The starting design is a nanobody of 114 residues, modelled against a kinesin light chain sequence from Rotaria magnacalcarata that may represent a single domain of the protein.

Target: MCKLMLKVGHFDQAEKLYSILLENASNNSDAVHIYHQLGWLKNDQGKYEEAVSFYKKHLRIKRKTLPGDDASLTNTYNSTAGVYENMGKYSKELEFYQKSLKISEKTMPPNHPDLTTSYNNIGLVYRKMGEYSKALSYLEKALIILRKSFPSTHPSIKNMTTGIEVKKKL

Starting design: QVQLVETGGGLVQPGGSLRLSCTASGFPLYIYAVTWYRQAPGKQRELVAVILGRTDITNYTDSVRGRFTISRDNTKNMVYLQMNSLKPEDTAVYYCNVPGQDSWGQGTQVTVSS

Backbone model:
């Protein structure tokens, strides 16, 4: 029901329902899901400090029951970083993407396509911070993985390389 | 959990077109590299297309290049796969995916029949 309400844009109704469910939550497992949904809802409403607070509550509970390198934490780290981006807090944004990357590097084979999300996001945060050499290094890591995941002679791979070279001149 | 929903599949004649949609609830999709995979009956899931977040840099498997276009609409929290010049070989269930996802969605069936 609540997820359907979010799909059709009934955010106020979804928020009320999640608040009632949270009041009646009998265990941490129920609360964990509710905190995640409230974090997303608050971010969509532009209530960024509340969004971060809900995501941190979600993380606090999951870290008590899961290893610190559990892959299920990466989504929440990425979502939290996205909220800090919306707040213009780029050092915090970077911190949370780095937490996600640390997990992905431990749980994924080298050069796994899923690593491209972390490398791309970190590279773009460094660009926003004016750290252009670091930005290029991380964006190139993402490109290397994309080349290995697809035939390397493809025109799109050349276009990606050219796009980075153009951005480098900015 | 990360939740992705695929829609837009259907039955189409060879040479036809379909637009698949991938949407997320619970997180901003634009952060992620979003990939489309497909799985024909009795075959392994194969990579079709990818779009990197924020920069909209794309790549495609050779068999769909020039026919398929992956794109995004961040205001709707959606990624699309526009499929043109469809062939019987494109018949499959299509899935979208982001990193950190443990389970696949239901997918959307594309059937290209003469």
């Amino acid at each position: 029901m609540c997820k359907l309400m979010l799909k059709v844009g009934h955010f106020d109704q979804a928020e009320k329902l999640y608040s009632i469910l949270l009041e009646n939550a009998s265990n941490n497992s129920d609360a964990v899901h509710i905190y995640h949904q409230l974090g997303w809802l608050k971010n969509d409403q532009g209530k960024y400090e509340e969004a971060v607070s809900f995501y941190k509550k979600h993380l606090r509970i999951k870290r008590k029951t899961l290893p610190g390198d559990d892959a299920s934490l990466t989504n929440t780290y990425n979502s939290t970083a996205g909220v800090y981006e919306n707040m213009g807090k780029y050092s915090k944004e970077l911190e949370f993407y780095q937490k996600s990357l640390k997990i992905s590097e431990k749980t994924m084979p080298p050069n796994h396509p899923d690593l491209t999300t972390s490398y791309n996001n970190i590279g773009l945060v460094y660009r926003k911070m004016g750290e252009y050499s670091k930005a290029l290094s991380y964006l190139e890591k993402a490109l290397i993985i994309l080349r290995k995941s697809f035939p390397s002679t493809h025109p799109s791979i050349k276009n990606m390389t050219t796009g980075i070279e153009v951005k480098k001149k900015l | 959990q990360v939740q992705l929903v695929e829609t837009g599949g259907g039955l189409v004649q060879p040479g036809g077109s379909l637009r698949l949609s991938c949407t997320a609830s619970g997180f901003p999709l634009y952060i992620y590299a979003v990939t489309w995979y497909r799985q024909a009956p009795g075959k392994q899931r194969e990579l079709v297309a990818v779009i990197l977040g924020r920069t909209d840099i794309t790549n495609y498997t050779d068999s769909v290049r020039g026919r398929f276009t992956i794109s995004r609409d961040n205001t709707k929290n959606m990624v699309y796969l526009q499929m043109n010049s469809l062939k019987p070989e494109d018949t499959a269930v299509y899935y979208c995916n982001v990193p950190g996802q443990d389970s696949w969605g239901q997918g959307t069936q594309v059937t290209v029949s003469s």

Residues are numbered sequentially along each chain, without an antibody numbering scheme. All structures and effects described here are computational predictions, and none has been confirmed by experiment.

The binder lies across several target helices and adjoining loops. Its CDR1 meets target residues W40, N75, N78, E85, Y97, T117 and N121. Its CDR2 reaches the acidic E85 and E93 and, together with framework residue L47, covers a nonpolar patch around target L146 and F150. CDR3 rests against target D114 and T117. Each step mutates the best design so far, called the parent, and is compared with it. Mutated positions always belong to the binder.

Step 1 changes Y to I at position 32 in CDR1, where the tyrosine hydrogen-bonds to target N75 and lies against N78 and T117. The variant's predicted affinity decreases sharply, and the parent is kept. No reliable binding mode emerges. Isoleucine is shorter, branched and without a hydroxyl, so it probably cannot replace a ring that both covers this polar surface and bonds to it.

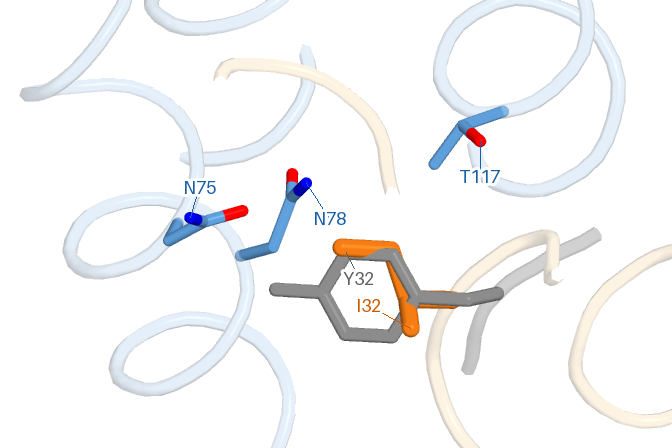
Y to I at position 32 beside target N75, N78 and T117, with the old side chain gray, the new one orange and target residues blue. Dashes in these pictures mark polar contacts in a single prediction; a bond that most other predictions lack is treated as absent in the text.

Step 2 changes A to G at position 33 and R to T at position 54. The backbone of A33 hydrogen-bonds to target T117. R54, in CDR2, forms salt bridges with target E85 and E93, hydrogen-bonds to Y97 and N121, and contacts L124, although it sits near the like-charged K128. The predicted verdict is a severely impaired binder, and the parent stays. The variant cannot be placed with confidence. Loss of the arginine network is a plausible cause, but glycine may also loosen CDR1, and the effects are not separable.

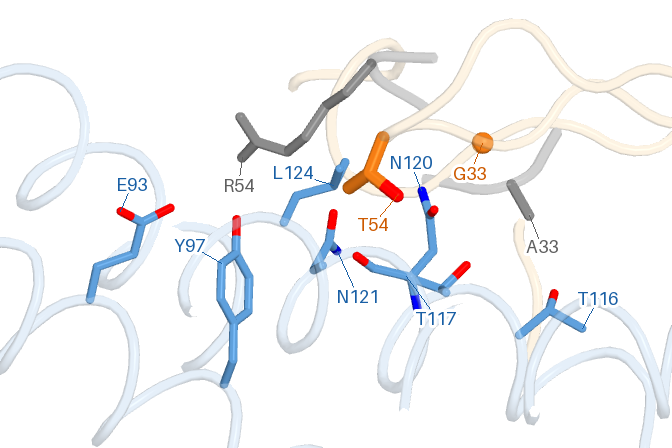
R to T at position 54 and A to G at position 33, laid onto the parent's pose near target E93, Y97, T117 and N121.

Step 3 changes T to I at position 58 and G to T at position 100. T58 has no consistent target contact, while G100, in CDR3, only grazes target T74 and D114. The pair is expected to weaken binding greatly and is dropped. No dependable complex is obtained, and the sparse original contacts do not explain why. Position 100 may need glycine's small size or backbone freedom, but neither mutation is tested alone.

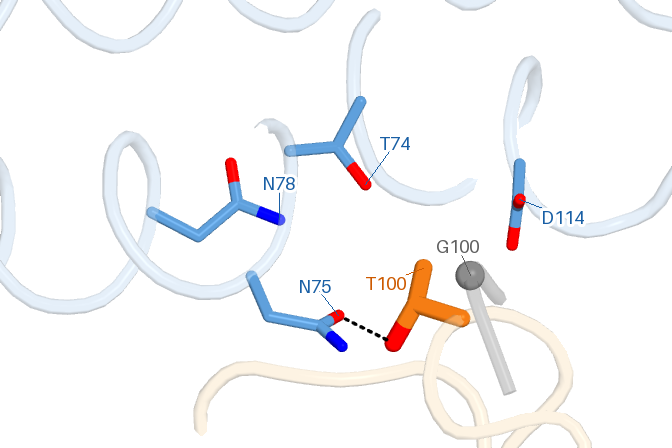
G to T at position 100, with target T74, N75, N78 and D114.

Step 4 changes A to S at position 33 and P to A at position 99. A33 makes its backbone bond to target T117, and P99 rests on D114 and T117. Introduced together, the mutations are a predicted improvement for binding, and this variant becomes the parent. S33 keeps the backbone bond and adds a hydrogen bond to target T116, while A99 retains the proline's contacts. Elsewhere, binder Y32 gains a hydrogen bond to target N78, and binder L52 and I57 gain contacts with T116 and L143, respectively. A small hydroxyl seems suited to the neighbouring threonines, and removing proline may let CDR3 settle, so the credit belongs to the pair.

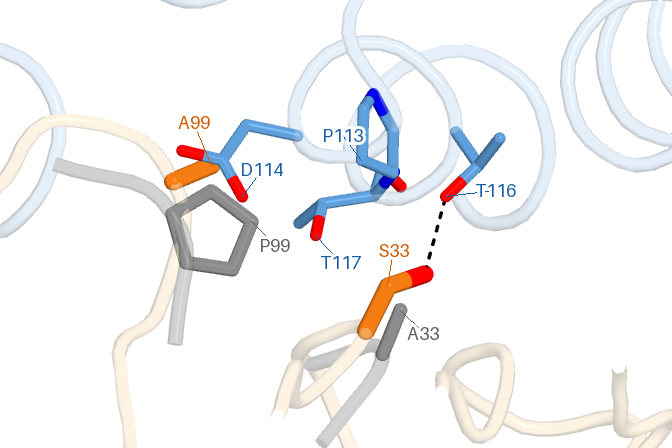
P to A at position 99 and A to S at position 33, with target P113, D114, T116 and T117.

Step 5 changes R to L at position 54. In this parent the arginine pairs with target E85, hydrogen-bonds to Y97 and N121, and leans on L124. With leucine in place, predicted binding falls steeply, and the parent is retained. The variant has no well-defined placement. Leucine could in principle preserve nonpolar contact with L124, but it offers neither charge nor side-chain hydrogen bonds, which suggests that the polar end of arginine matters most.

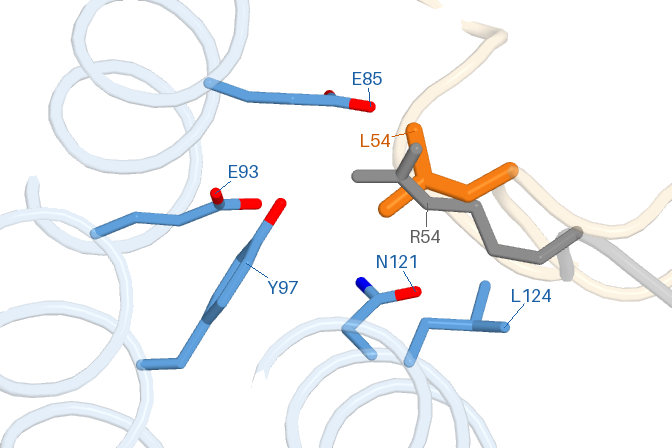
R to L at position 54, with target E85, E93, Y97, N121 and L124.

Step 6 changes Y to R at position 30. The tyrosine, hydrogen-bonded to target E85 in the starting design, only brushes it in the current parent. The variant's predicted affinity increases, and R30 is carried forward. The arginine forms a salt bridge with E85, while binder A99 loses its contact with T117. A long, positive side chain probably suits this acidic site better than a loosely engaged ring.

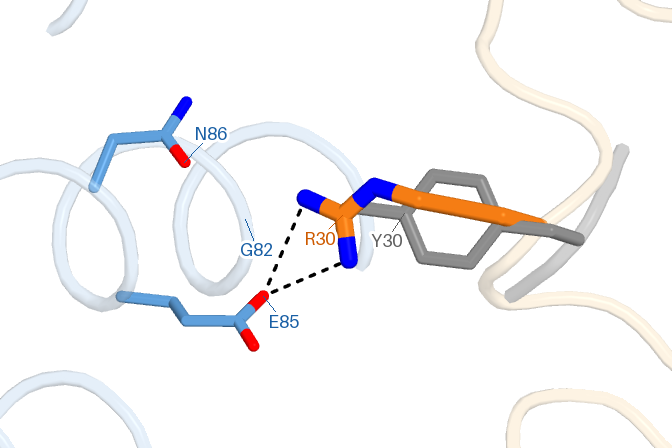
Y to R at position 30, with target G82, E85 and N86.

Step 7 changes T to S at position 55 in CDR2. Here the threonine contacts target K169 and hydrogen-bonds to it through the backbone. The computed verdict is a greatly impaired binder, so T55 remains. Serine makes only marginal contact with target N120. Binder R54 loses L124, I57 loses L143, and N59 loses a hydrogen bond to the backbone of L146. New contacts of binder F27 with N75 and R54 with E85 do not compensate. Since serine keeps the hydroxyl, threonine's methyl branch may be what helps seat the loop.

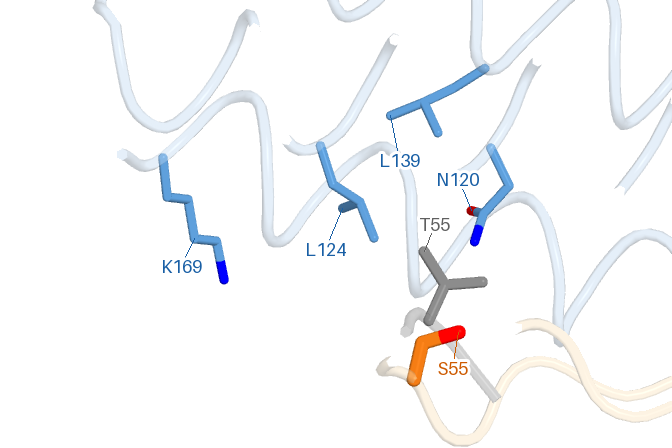
T to S at position 55, with target N120, L124, L139 and K169.

Step 8 changes I to N at position 31 and A to Q at position 99. I31 sits against target N78 and makes a backbone hydrogen bond to N121, while A99 touches D114. The expectation is much weaker binding, and neither mutation is kept. No credible docking is found. Asparagine removes a nonpolar surface and glutamine adds length where compact residues have fitted, so either or both could be responsible.

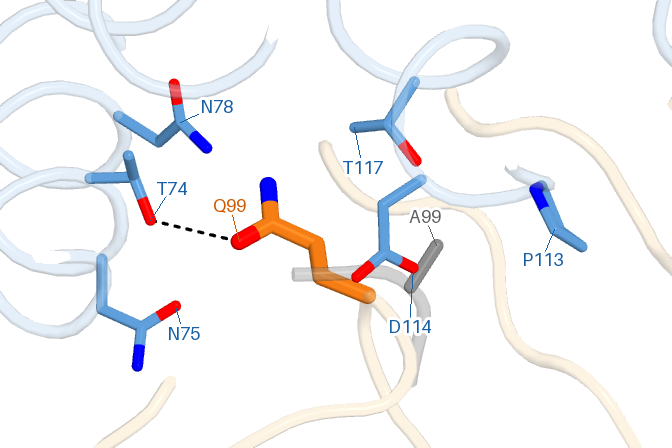
A to Q at position 99, with target N75, N78, P113, D114 and T117.

Step 9 changes L to F at position 52, where the leucine nestles against target T116 and L146. Introduced into the parent, phenylalanine is a major predicted setback and is discarded. The binder's position becomes uncertain. Both residues are hydrophobic, so the likely problem is shape, with a rigid ring too bulky for the space leucine occupies.

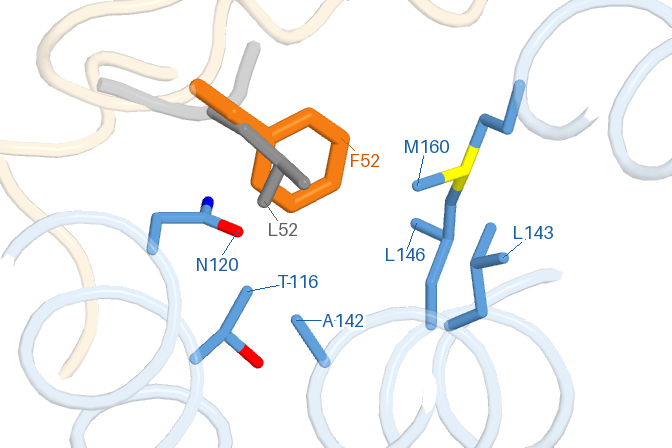
L to F at position 52, with target T116, N120, L143 and L146.

Step 10 changes I to H at position 31, this time with no accompanying mutation. The isoleucine contacts target N78 and bonds through its backbone to N121. With histidine in place, modelled binding falls sharply, and the parent stands. The complex is not confidently resolved. A flat, polar ring may fit poorly enough to displace the backbone bond. A preference for an aliphatic side chain would also be consistent with the asparagine variant in step 8.

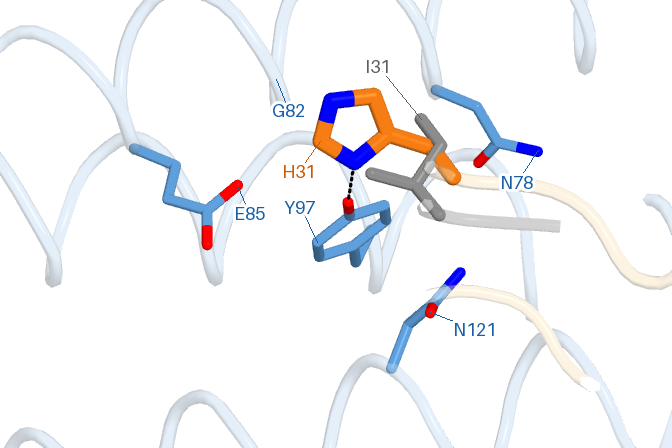
I to H at position 31, with target N78, E85, Y97 and N121.

Step 11 changes G to N at position 26, which lies in glancing contact with target H36, Q37 and W40. The variant's predicted affinity is roughly maintained, and the parent is not replaced. Asparagine skims the same residues without forming a new bond. This edge of the interface apparently has room for the side chain but gains nothing from it.

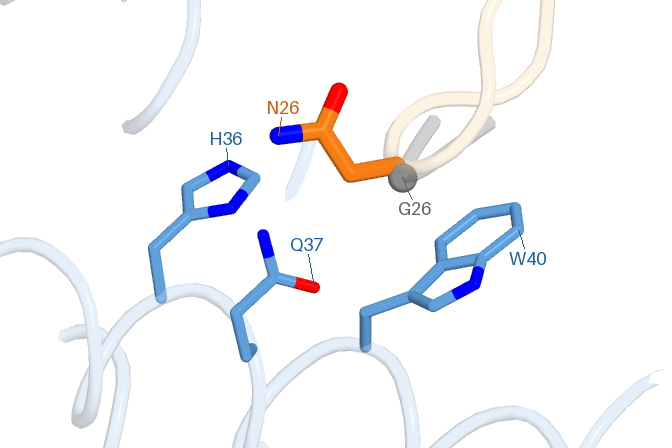
G to N at position 26, with target H36, Q37 and W40.

Step 12 changes F to G at position 27 and T to K at position 58. F27 makes slight contact with target W40, as T58 does with L146. The predicted verdict is a badly impaired binder, and the pair is rejected. The new residues keep those faint contacts, but binder I31 loses its backbone bond to N121, Y32 its contact with T117, and S33 its bond to T116. These losses cluster in CDR1, suggesting that F27 supports the loop's shape, although a contribution from K58 cannot be excluded.

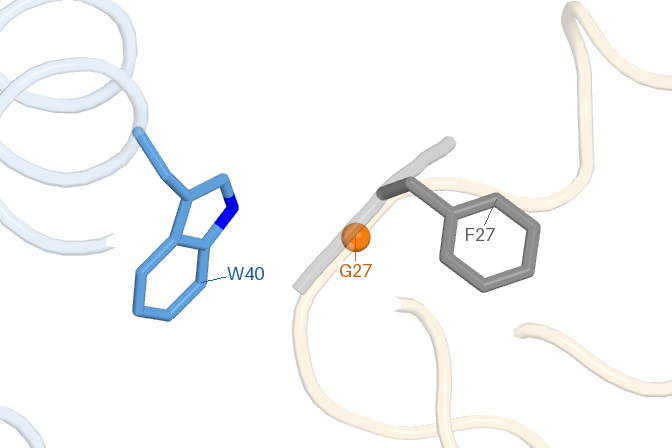
F to G at position 27, with target W40.

Step 13 changes Y to K at position 32, where the tyrosine in this parent rests on target T117. Lysine is expected to weaken binding severely, so Y32 stays. The variant lacks a trustworthy bound arrangement. Since neither nonpolar isoleucine nor charged lysine substitutes well, the site probably favors tyrosine's broad ring, perhaps together with its hydroxyl.

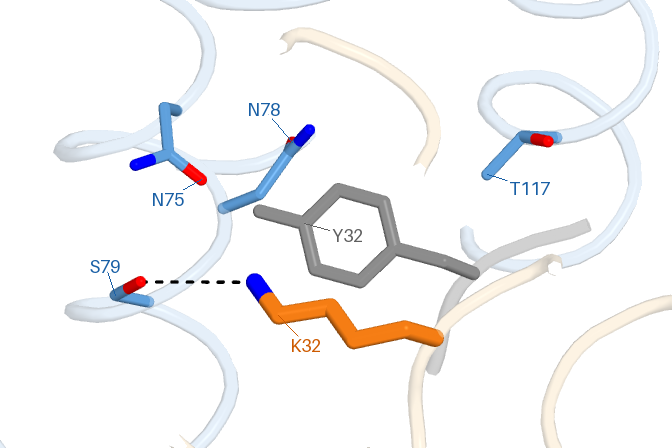
Y to K at position 32, with target N75, N78, S79 and T117.

Step 14 changes R to D at position 54. The arginine bridges target E85 and E93, bonds to Y97 and N121, and lies along L124 near K128. In this parent, aspartate is a large setback for predicted binding and is not adopted. The arginine's contacts disappear, and D54 places a negative charge near E85. Binder G53 also loses its backbone bond to N120, while R30 gains a hydrogen bond to N86. Repulsion probably adds to the damage, but the threonine and leucine variants also fare poorly, pointing to loss of arginine's reach and charge as the shared cause.

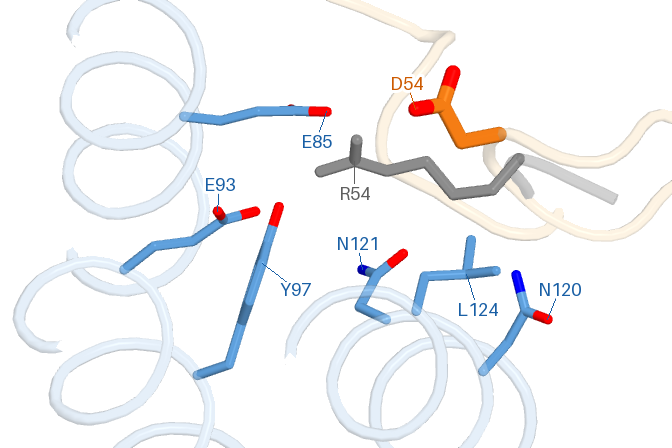
R to D at position 54, with target E85, E93, Y97, N120 and N121.

Step 15 changes D to G at position 102 in CDR3, where the aspartate has no persistent target contact. With glycine in place, predicted binding rises, and the variant becomes the parent. G102 also stays clear of the target, but binder L47 gains contact with P113 and the backbone of A99 hydrogen-bonds to N75. The effect appears indirect, possibly because a more flexible or less negative CDR3 settles better.

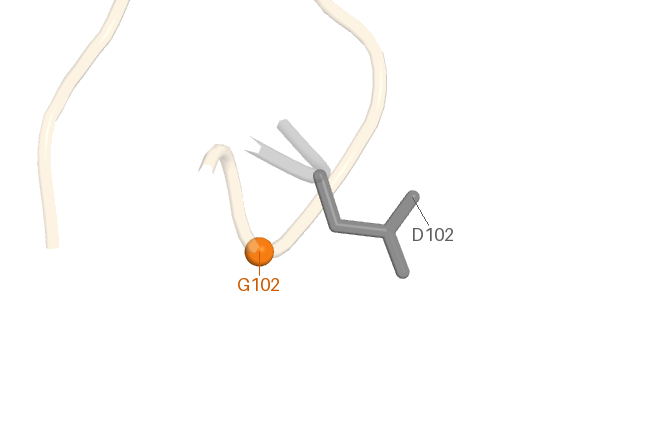
D to G at position 102, with no target residue close enough to be drawn.

The best design overall carries R30, S33, A99 and G102. Its interface is confidently modelled, and it is predicted to bind far better than the starting design.

Final design: QVQLVETGGGLVQPGGSLRLSCTASGFPLRIYSVTWYRQAPGKQRELVAVILGRTDITNYTDSVRGRFTISRDNTKNMVYLQMNSLKPEDTAVYYCNVAGQGSWGQGTQVTVSS

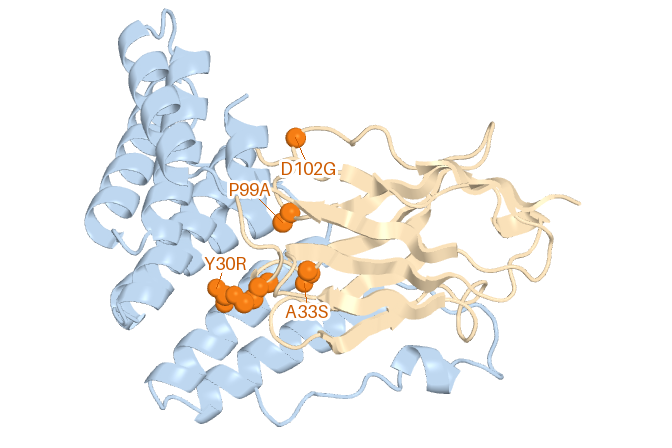
The final complex, with the target pale blue, the binder pale orange and side chains that differ from the start as orange spheres.

Against this target, the predictions favor long, positive side chains facing the acidic site, with binder R54 spanning target E85, E93, Y97 and N121, and R30 also pairing with E85. Along target N75, N78, T116 and T117, they favor aliphatic I31, aromatic Y32 and a small hydroxyl at position 33, the last tested together with a compact alanine at 99. Binder L47, V50 and L52 cover the nonpolar patch around target L146 and F150, while threonine at 55 and glycine at 102 appear to help the loops sit well. The predictions disfavor replacing R54 with a shorter neutral or acidic residue, putting a ring at 31 or 52, removing the ring at 32, and trimming T55 to serine. Glycine at 27 or 33, larger residues at 99 or 100, and changes at 58 also warrant caution, although each is seen only alongside another mutation.